# Fitting a helical minibinder to a pyrophosphorylase

How does a small protein cover a surface that mixes oily and polar chemistry? This site on a pyrophosphorylase from Actinomycetes, possibly a single domain of the enzyme, sets leucines, isoleucines and aromatic rings among glutamines and charged residues. A binder must shield the former from water while leaving the latter something to hydrogen-bond with.

Target sequence: MARVLTSSEAKQAIQQMQSIINGGLTDQISQLDTQGQTLSDANVWDGPLAQQFRGDVWPQTKSALDKAKQELEDLRNQLDQISTNIFTAGGGE

Starting binder, 65 residues with two helices: NPNERSFSRFRRFFRFFLSSMIVDLTRLKRIVERLRDETGDDSLDDIAAKVDSILDLVEAAARNQ

Structure prediction before any mutation:
């Protein structure tokens, strides 16, 4: 069932999405990237499991996370544009 | 193997962290779907597709655990 949103409700929804992206998802990717890089350093951790991690498990995971990070940055920009449009159209100016 | 306990702890952390991201992305998807249903804005179709693409990428990363 569709519900009519006010301009204020639409702005709040956009801001909630921006908060999830900026305050949650981006930070989570950065923390995972740091941990994976640390464990890929043979001076920190070495052995057969470490070789499997840095040679296979982490490169595949990092590739997916790097692409997800790039797409999140694109999404952030699109949400900024939509927020500007709603702000202008909804009389926030 | 001197740090197997650390690797096991990292894998558990990694799995839960990716699961947390999936929850957040699902919340994003629901918000976008609500806005799309209410406004009919074509740019929200692009947003919904982007969220789905990101969710797919994170789910793929979770499967590599």
């Amino acid at each position: 069932m569709a519900r009519v949103l006010t301009s204020s409700e639409a702005k709040q929804a956009i801001q909630q999405m921006q908060s999830i992206i900026n305050g949650g998802l981006t930070d989570q990717i950065s923390q995972l990237d740091t941990q994976g890089q640390t464990l890929s350093d043979a001076n920190v951790w070495d052995g057969p499991l470490a070789q499997q991690f840095r040679g296979d498990v982490w490169p595949q995971t990092k590739s997916a996370l790097d692409k997800a990070k790039q797409e999140l940055e694109d999404l952030r920009n699109q949400l900024d544009q939509i927020s500007t449009n709603i702000f202008t159209a909804g009389g926030g100016e | 193997n001197p740090n197997e306990r650390s690797f096991s702890r990292f894998r558990r952390f990694f799995r839960f962290f990716l699961s947390s991201m999936i929850v957040d992305l699902t919340r994003l998807k629901r918000i976008v779907e609500r806005l799309r249903d209410e406004t009919g804005d074509d740019s929200l179709d692009d947003i919904a597709a982007k969220v789905d693409s990101i969710l797919d990428l994170v789910e793929a990363a979770a499967r590599n655990q």

All structures here are predicted, and their consequences for binding are computed rather than measured. Each round makes its swaps in the incumbent, the best binder so far.

## Round 1: R27K/L35K

Problem: Is R27K/L35K good or bad for predicted binding?

Solution: Very bad. In the incumbent, Arg27 rests against target Ile20, and Leu35 nestles among target Leu5, Ala10, Ala13 and Ile14. The variant cannot be placed reliably. A charge in that oily patch is the likely cause, though neither swap is tested alone.

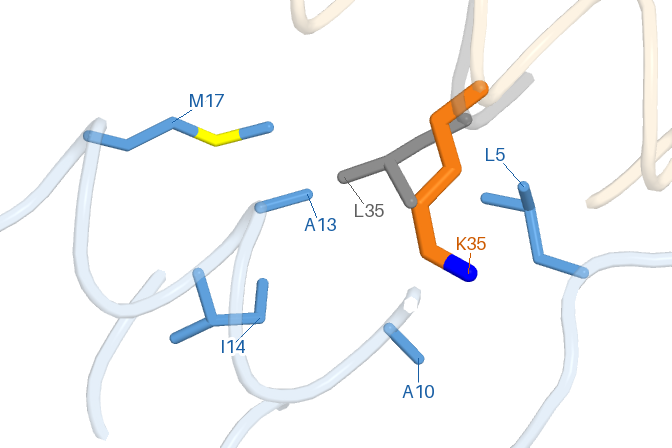
L35K near target Leu5, Ala10, Ala13 and Ile14, with the old side chain gray, the new one orange and target residues blue. These views use one predicted model apiece and draw its polar contacts as dashes; some don't hold up in repeat predictions, and the text doesn't count them.

## Round 2: M21D

Problem: What does M21D mean for modelled binding?

Solution: It is essentially unaltered. Binder Met21 touches target Leu25, Gln28 and Ile29; the shorter aspartate loses Ile29. New contacts elsewhere, including binder Ala61 with target Leu65, may compensate.

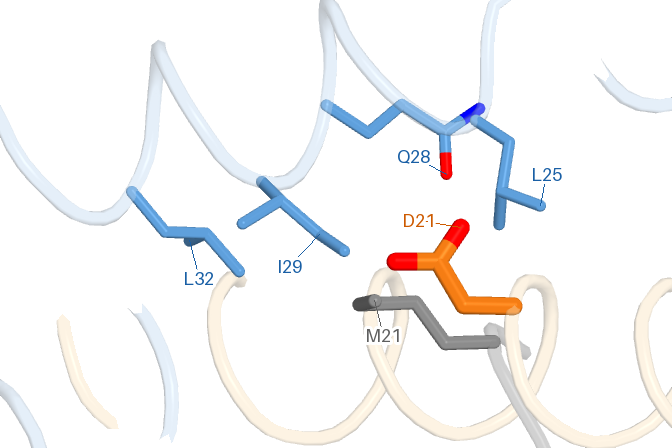
M21D beside target Leu25, Gln28, Ile29 and Leu32.

## Round 3: N1L/L57I

Problem: Does N1L/L57I bring stronger predicted binding than the incumbent's?

Solution: No, the two are about level. The binder's first residue only grazes the target either way. On helix 2, Ile57 keeps target Lys67 and trades Ala68 for Ala64, apparently an even exchange between similar side chains.

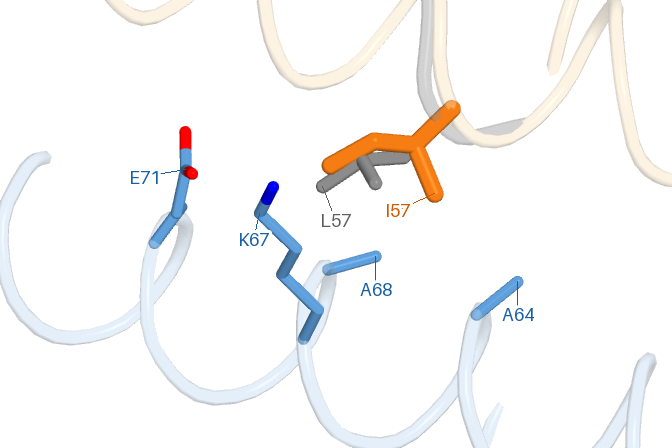
L57I with target Ala64, Lys67, Ala68 and Glu71.

## Round 4: F10W/N64S

Problem: Is F10W/N64S expected to help or harm binding?

Solution: Neither. Binder Trp10 retains phenylalanine's contacts with target Gln35, Leu39 and Phe53 and also reaches Trp58, while binder position 64 stays peripheral. The larger ring brings no evident benefit in this pairing.

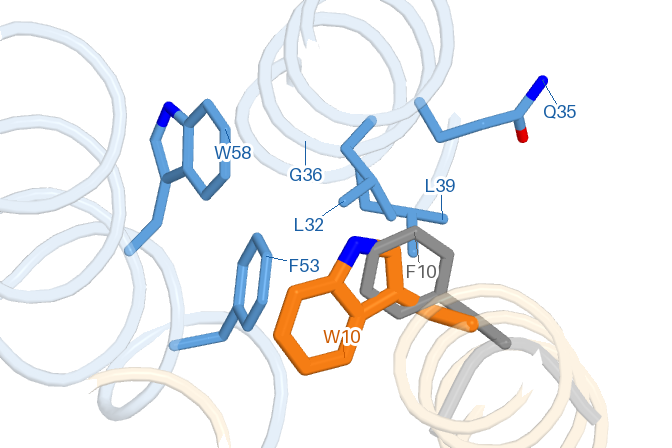
F10W among target Gln35, Leu39, Phe53 and Trp58.

## Round 5: F7L/R27L

Problem: How does computed binding respond to F7L/R27L?

Solution: It hardly moves. Binder Phe7 lies against target Trp45, Leu49 and Phe53, of which leucine keeps only Trp45. Binder Leu27 meets target Ile20 as arginine did. A new hydrogen bond from binder Asn3 to target Trp45 may offset the lost packing.

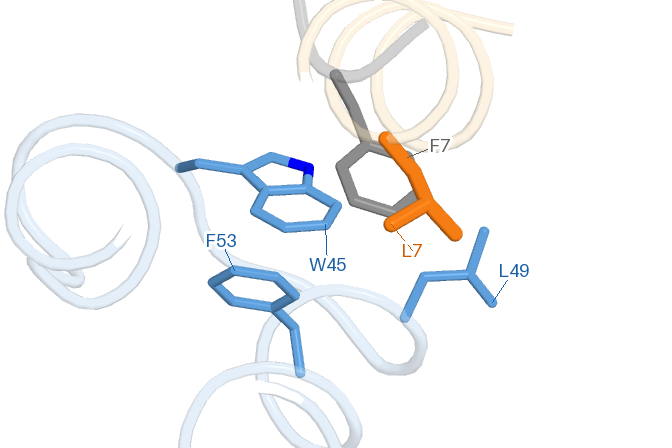
F7L facing target Trp45, Leu49 and Phe53.

## Round 6: N64Q

Problem: Is N64Q predicted to bind more tightly than the incumbent?

Solution: No, about equally. Near the end of binder helix 2, Asn64 skims target Val57, Gln60 and Thr61. The longer glutamine settles against Gln60, a contact probably too peripheral to matter.

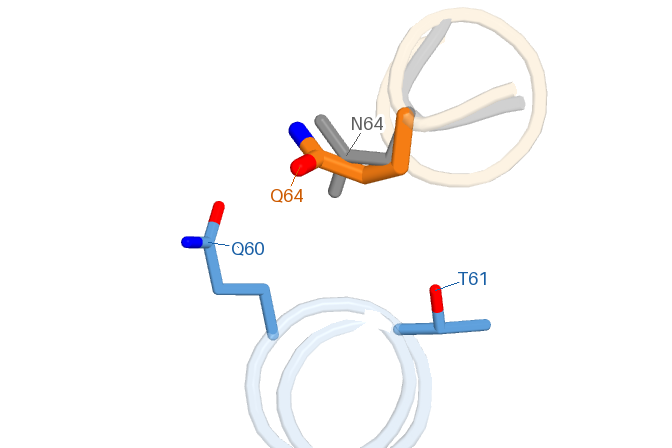
N64Q next to target Gln60 and Thr61.

## Round 7: N1F/N64S

Problem: Good or bad for modelled binding: N1F/N64S?

Solution: Neither good nor bad. Binder Asn1 brushes target Pro48 and Leu49, whereas phenylalanine finds no lasting partner. Binder Ser64 touches as lightly as asparagine did. The hydrogen bond from binder Ser53 to target Glu71 disappears without apparent cost.

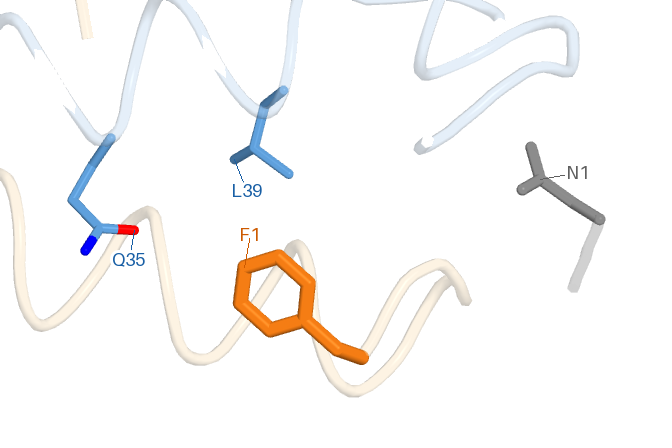
N1F with target Gln35 and Leu39, the old binder overlaid on the new pose.

## Round 8: D24M

Problem: What is the predicted consequence of D24M?

Solution: Reduced binding. Binder Asp24, midway along helix 1, lies against target Ile20 and Leu25. Methionine instead meets target Gly24, Leu25 and Gln28, and binder Ser20 loses its hydrogen bond to Gln28. The longer side chain may crowd out that polar pairing.

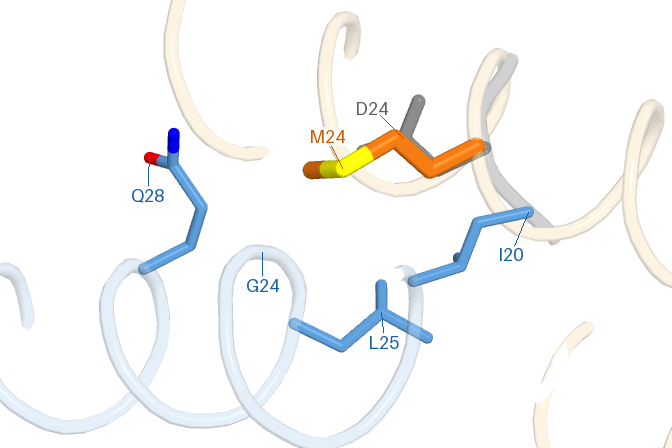
D24M amid target Ile20, Gly24, Leu25 and Gln28.

## Round 9: F14M

Problem: Does F14M strengthen computed binding?

Solution: No, it roughly matches the incumbent. Binder Phe14 contacts target Leu32, Trp58 and Thr61. Methionine, also oily but more flexible, gives up Trp58, while binder Asp24 gains a possibly compensating hydrogen bond to target Gln28.

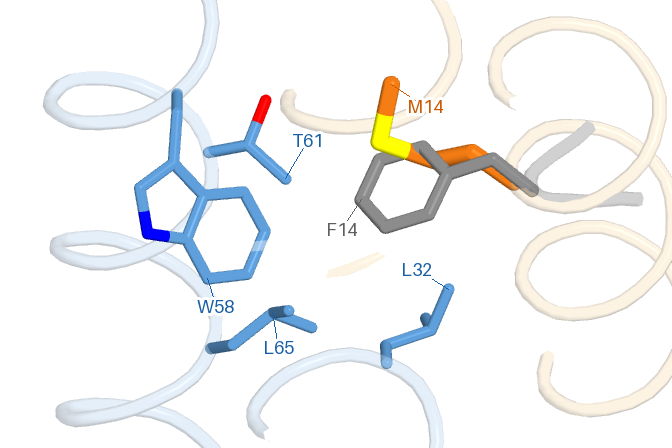
F14M near target Leu32, Trp58, Thr61 and Leu65.

## Round 10: N1V

Problem: Is N1V good or bad for expected binding?

Solution: Neither. Valine loses asparagine's faint touch on target Pro48 and Leu49 and finds no steady replacement. An oily side chain on this terminal loop seems to have little to cover.

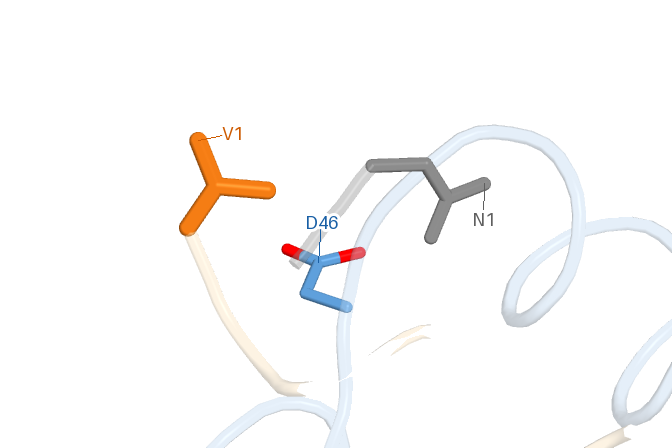
N1V with target Asp46, the old binder superimposed on the new pose.

## Round 11: I54V

Problem: How does I54V affect modelled binding?

Solution: It stays much the same. Ile54 on binder helix 2 contacts target Glu71 and Leu72. The smaller valine keeps Leu72, perhaps the more useful, hydrophobic partner.

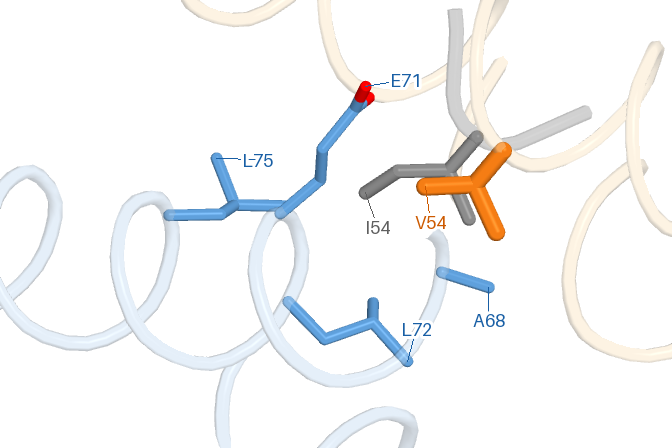
I54V opposite target Ala68, Glu71, Leu72 and Leu75.

## Round 12: L18Y/I31F

Problem: Does L18Y/I31F improve on the incumbent's predicted binding?

Solution: No, it weakens it. Binder Leu18 originally meets target Leu32, and binder Ile31 fits against target Ala13, Gln16 and Met17. The variant has no dependable bound arrangement, so crowding by either aromatic ring is only a guess.

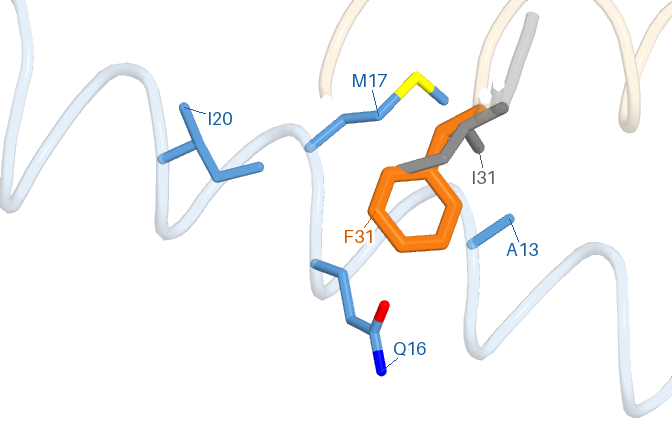
I31F beside target Ala13, Gln16, Met17 and Ile20.

## Round 13: N1L

Problem: Does N1L alone help or hurt computed binding?

Solution: It does neither, and the starting design remains the incumbent. A glancing contact moves from target Pro48 and Leu49 to Val44, again suggesting that the binder's first residue contributes little.

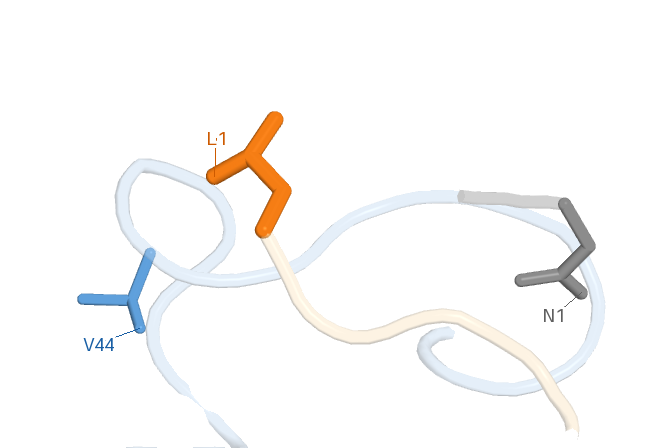
N1L with target Val44, the old binder laid over the new pose.

## Round 14: F7Y/F10R

Problem: What does F7Y/F10R do to predicted binding?

Solution: It greatly enhances it, and this variant becomes the incumbent. Binder Phe7 lay against target Trp45, Leu49 and Phe53; tyrosine lies against Leu39, Val44 and Trp45. Binder position 10 leaves target Gln35, Leu39 and Phe53 for Thr38, and binder Arg11 now covers target Phe53.

Tyrosine keeps a ring for the oily patch, while arginine's long stem and charged tip plausibly suit its polar border. Neither swap is tested alone, so the credit belongs to the pair.

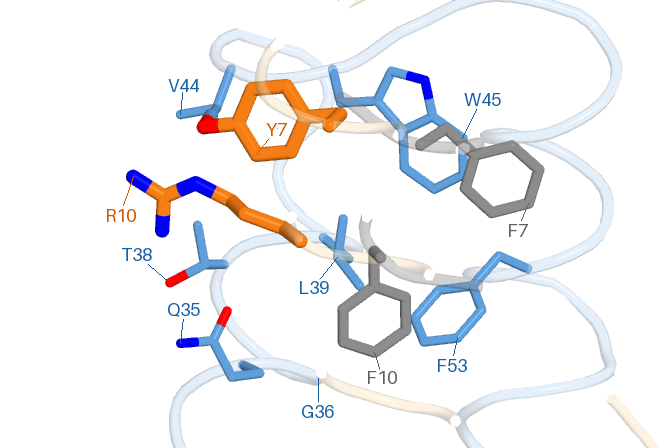
F7Y/F10R with target Thr38, Leu39, Val44, Trp45 and Phe53.

## Round 15: L25K/I31V

Problem: Is L25K/I31V expected to bind more strongly than the new incumbent?

Solution: No, far more weakly. Binder Leu25 normally meets the target's own Leu25, and binder Ile31 sits by target Ala13 and Met17. No trustworthy complex emerges for the variant. Burying lysine's charge is a plausible cause, though trimming isoleucine may contribute.

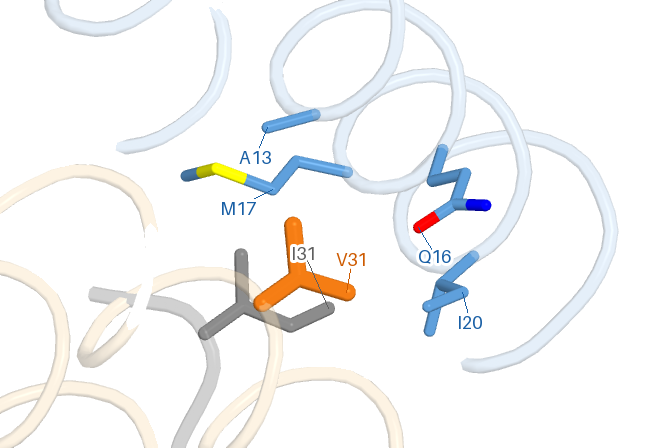
I31V near target Ala13, Gln16, Met17 and Ile20.

## Round 16: R27T

Problem: Good or bad for predicted binding: R27T?

Solution: Neither. Threonine preserves arginine's contact with target Ile20, suggesting that binder position 27 needs neither length nor charge.

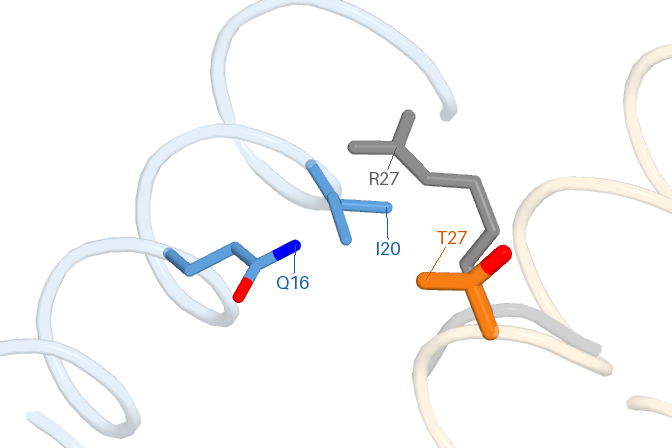
R27T alongside target Gln16 and Ile20.

## Round 17: L35Y/L44E

Problem: What is the modelled effect of L35Y/L44E?

Solution: Sharply reduced binding. The incumbent's Leu35 touches target Leu5 and Ala13; tyrosine spreads across Ala10, Ala13, Ile14, Met17 and Ile86. Binder Glu44 grazes target Ile82, where leucine had no stable contact, and binder Arg11 loses target Phe53. Despite the broader contact, the ring's bulk or a charge beside oily Ile82 may unsettle the fit.

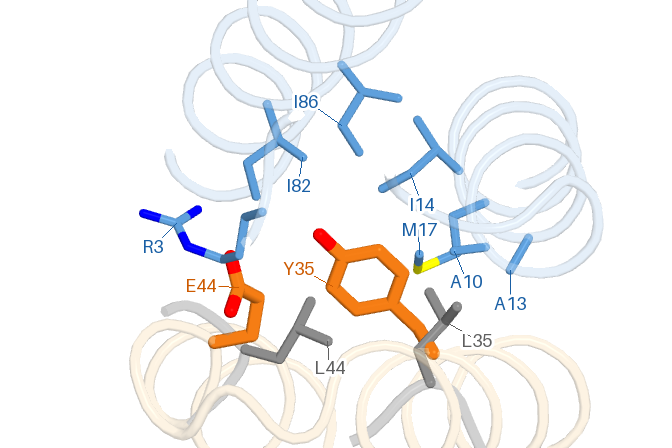
L35Y/L44E among target Ala10, Ala13, Ile14, Met17, Ile82 and Ile86.

## Round 18: R34H/N64S

Problem: Does R34H/N64S tighten computed binding?

Solution: No, it loosens it. Binder Arg34 brushes target Leu5 and Ala13, while histidine makes no consistent contact. Binder position 64 stays lightly against target Val57 and Gln60. N64S was tolerated in earlier pairs, which casts suspicion on R34H, but these faint contacts do not explain the loss.

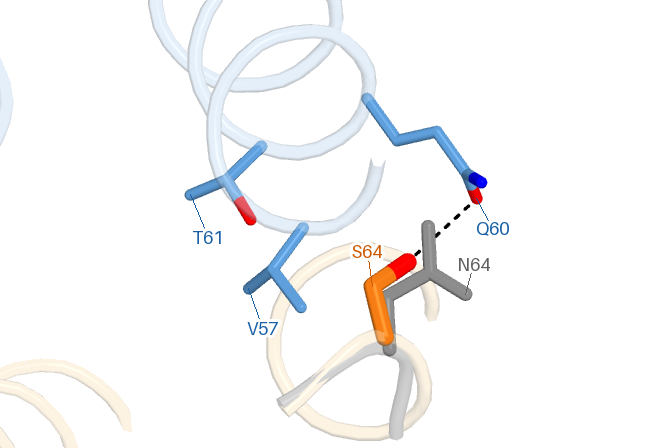
N64S by target Val57, Gln60 and Thr61.

## Round 19: F14M

Problem: Is F14M good or bad for predicted binding alongside Tyr7 and Arg10 of the binder?

Solution: Good, and the swap is kept. Methionine retains phenylalanine's contacts with target Leu32, Gln35, Gly36, Phe53 and Trp58, losing Thr61. Nearby, binder Arg10 gains a hydrogen bond to target Gln35, binder Ser6 reaches target Trp45, and binder Tyr7 trades target Val44 for Ala50. The same swap was neutral in round 9, so its flexibility may pay off only with the new neighbours.

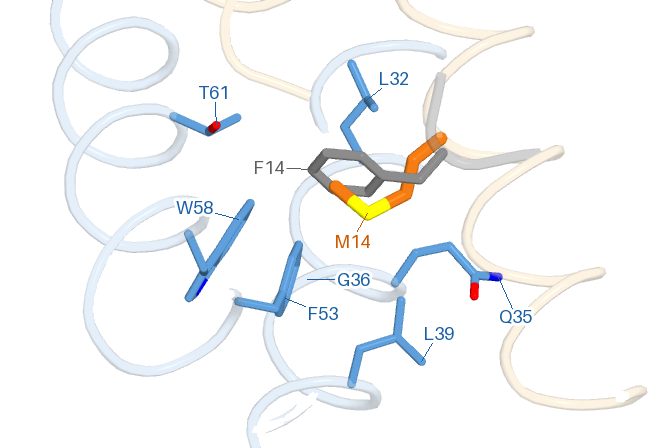
F14M among target Leu32, Gln35, Gly36, Phe53, Trp58 and Thr61.

## The resulting design: F7Y/F10R/F14M

The best design overall carries F7Y/F10R/F14M. Its interface is confidently modelled, and its predicted binding is far better than the starting binder's.

Final sequence: NPNERSYSRRRRFMRFFLSSMIVDLTRLKRIVERLRDETGDDSLDDIAAKVDSILDLVEAAARNQ

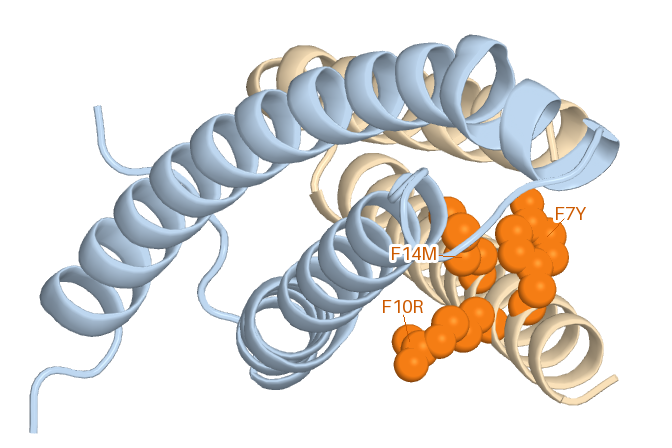
The whole final complex, with the target pale blue, the binder pale orange and the side chains changed by F7Y/F10R/F14M as orange spheres.

## What does this target want from a binder?

The predictions favor a hydrophobic stripe along binder helix 1. Phe17 and Leu18 cover target Leu32, binder Leu25 meets target Leu25, binder Leu28 and Ile31 cover target Met17, and binder Leu35 fits against target Ala10 and Ala13. On helix 2, binder Ile47, Ile54 and Leu57 add aliphatic packing against target Leu75, Leu72 and Ala68, with similar side chains tolerated at 54 and 57.

Early in helix 1, the favored combination is an aromatic Tyr7 by target Leu39 and Trp45, a long, polar Arg10 reaching target Gln35, and a flexible, oily Met14 by target Phe53 and Trp58. The models also favor keeping the short Asp24 on the binder and the hydrogen bond from its Ser20 to target Gln28.

They argue against methionine at binder position 24 and, from paired swaps only, against charge at 25, 35 or 44, aromatic bulk at 18, 31 or 35, and histidine at 34. Binder positions 1, 27 and 64 accept varied side chains but show no predicted gain.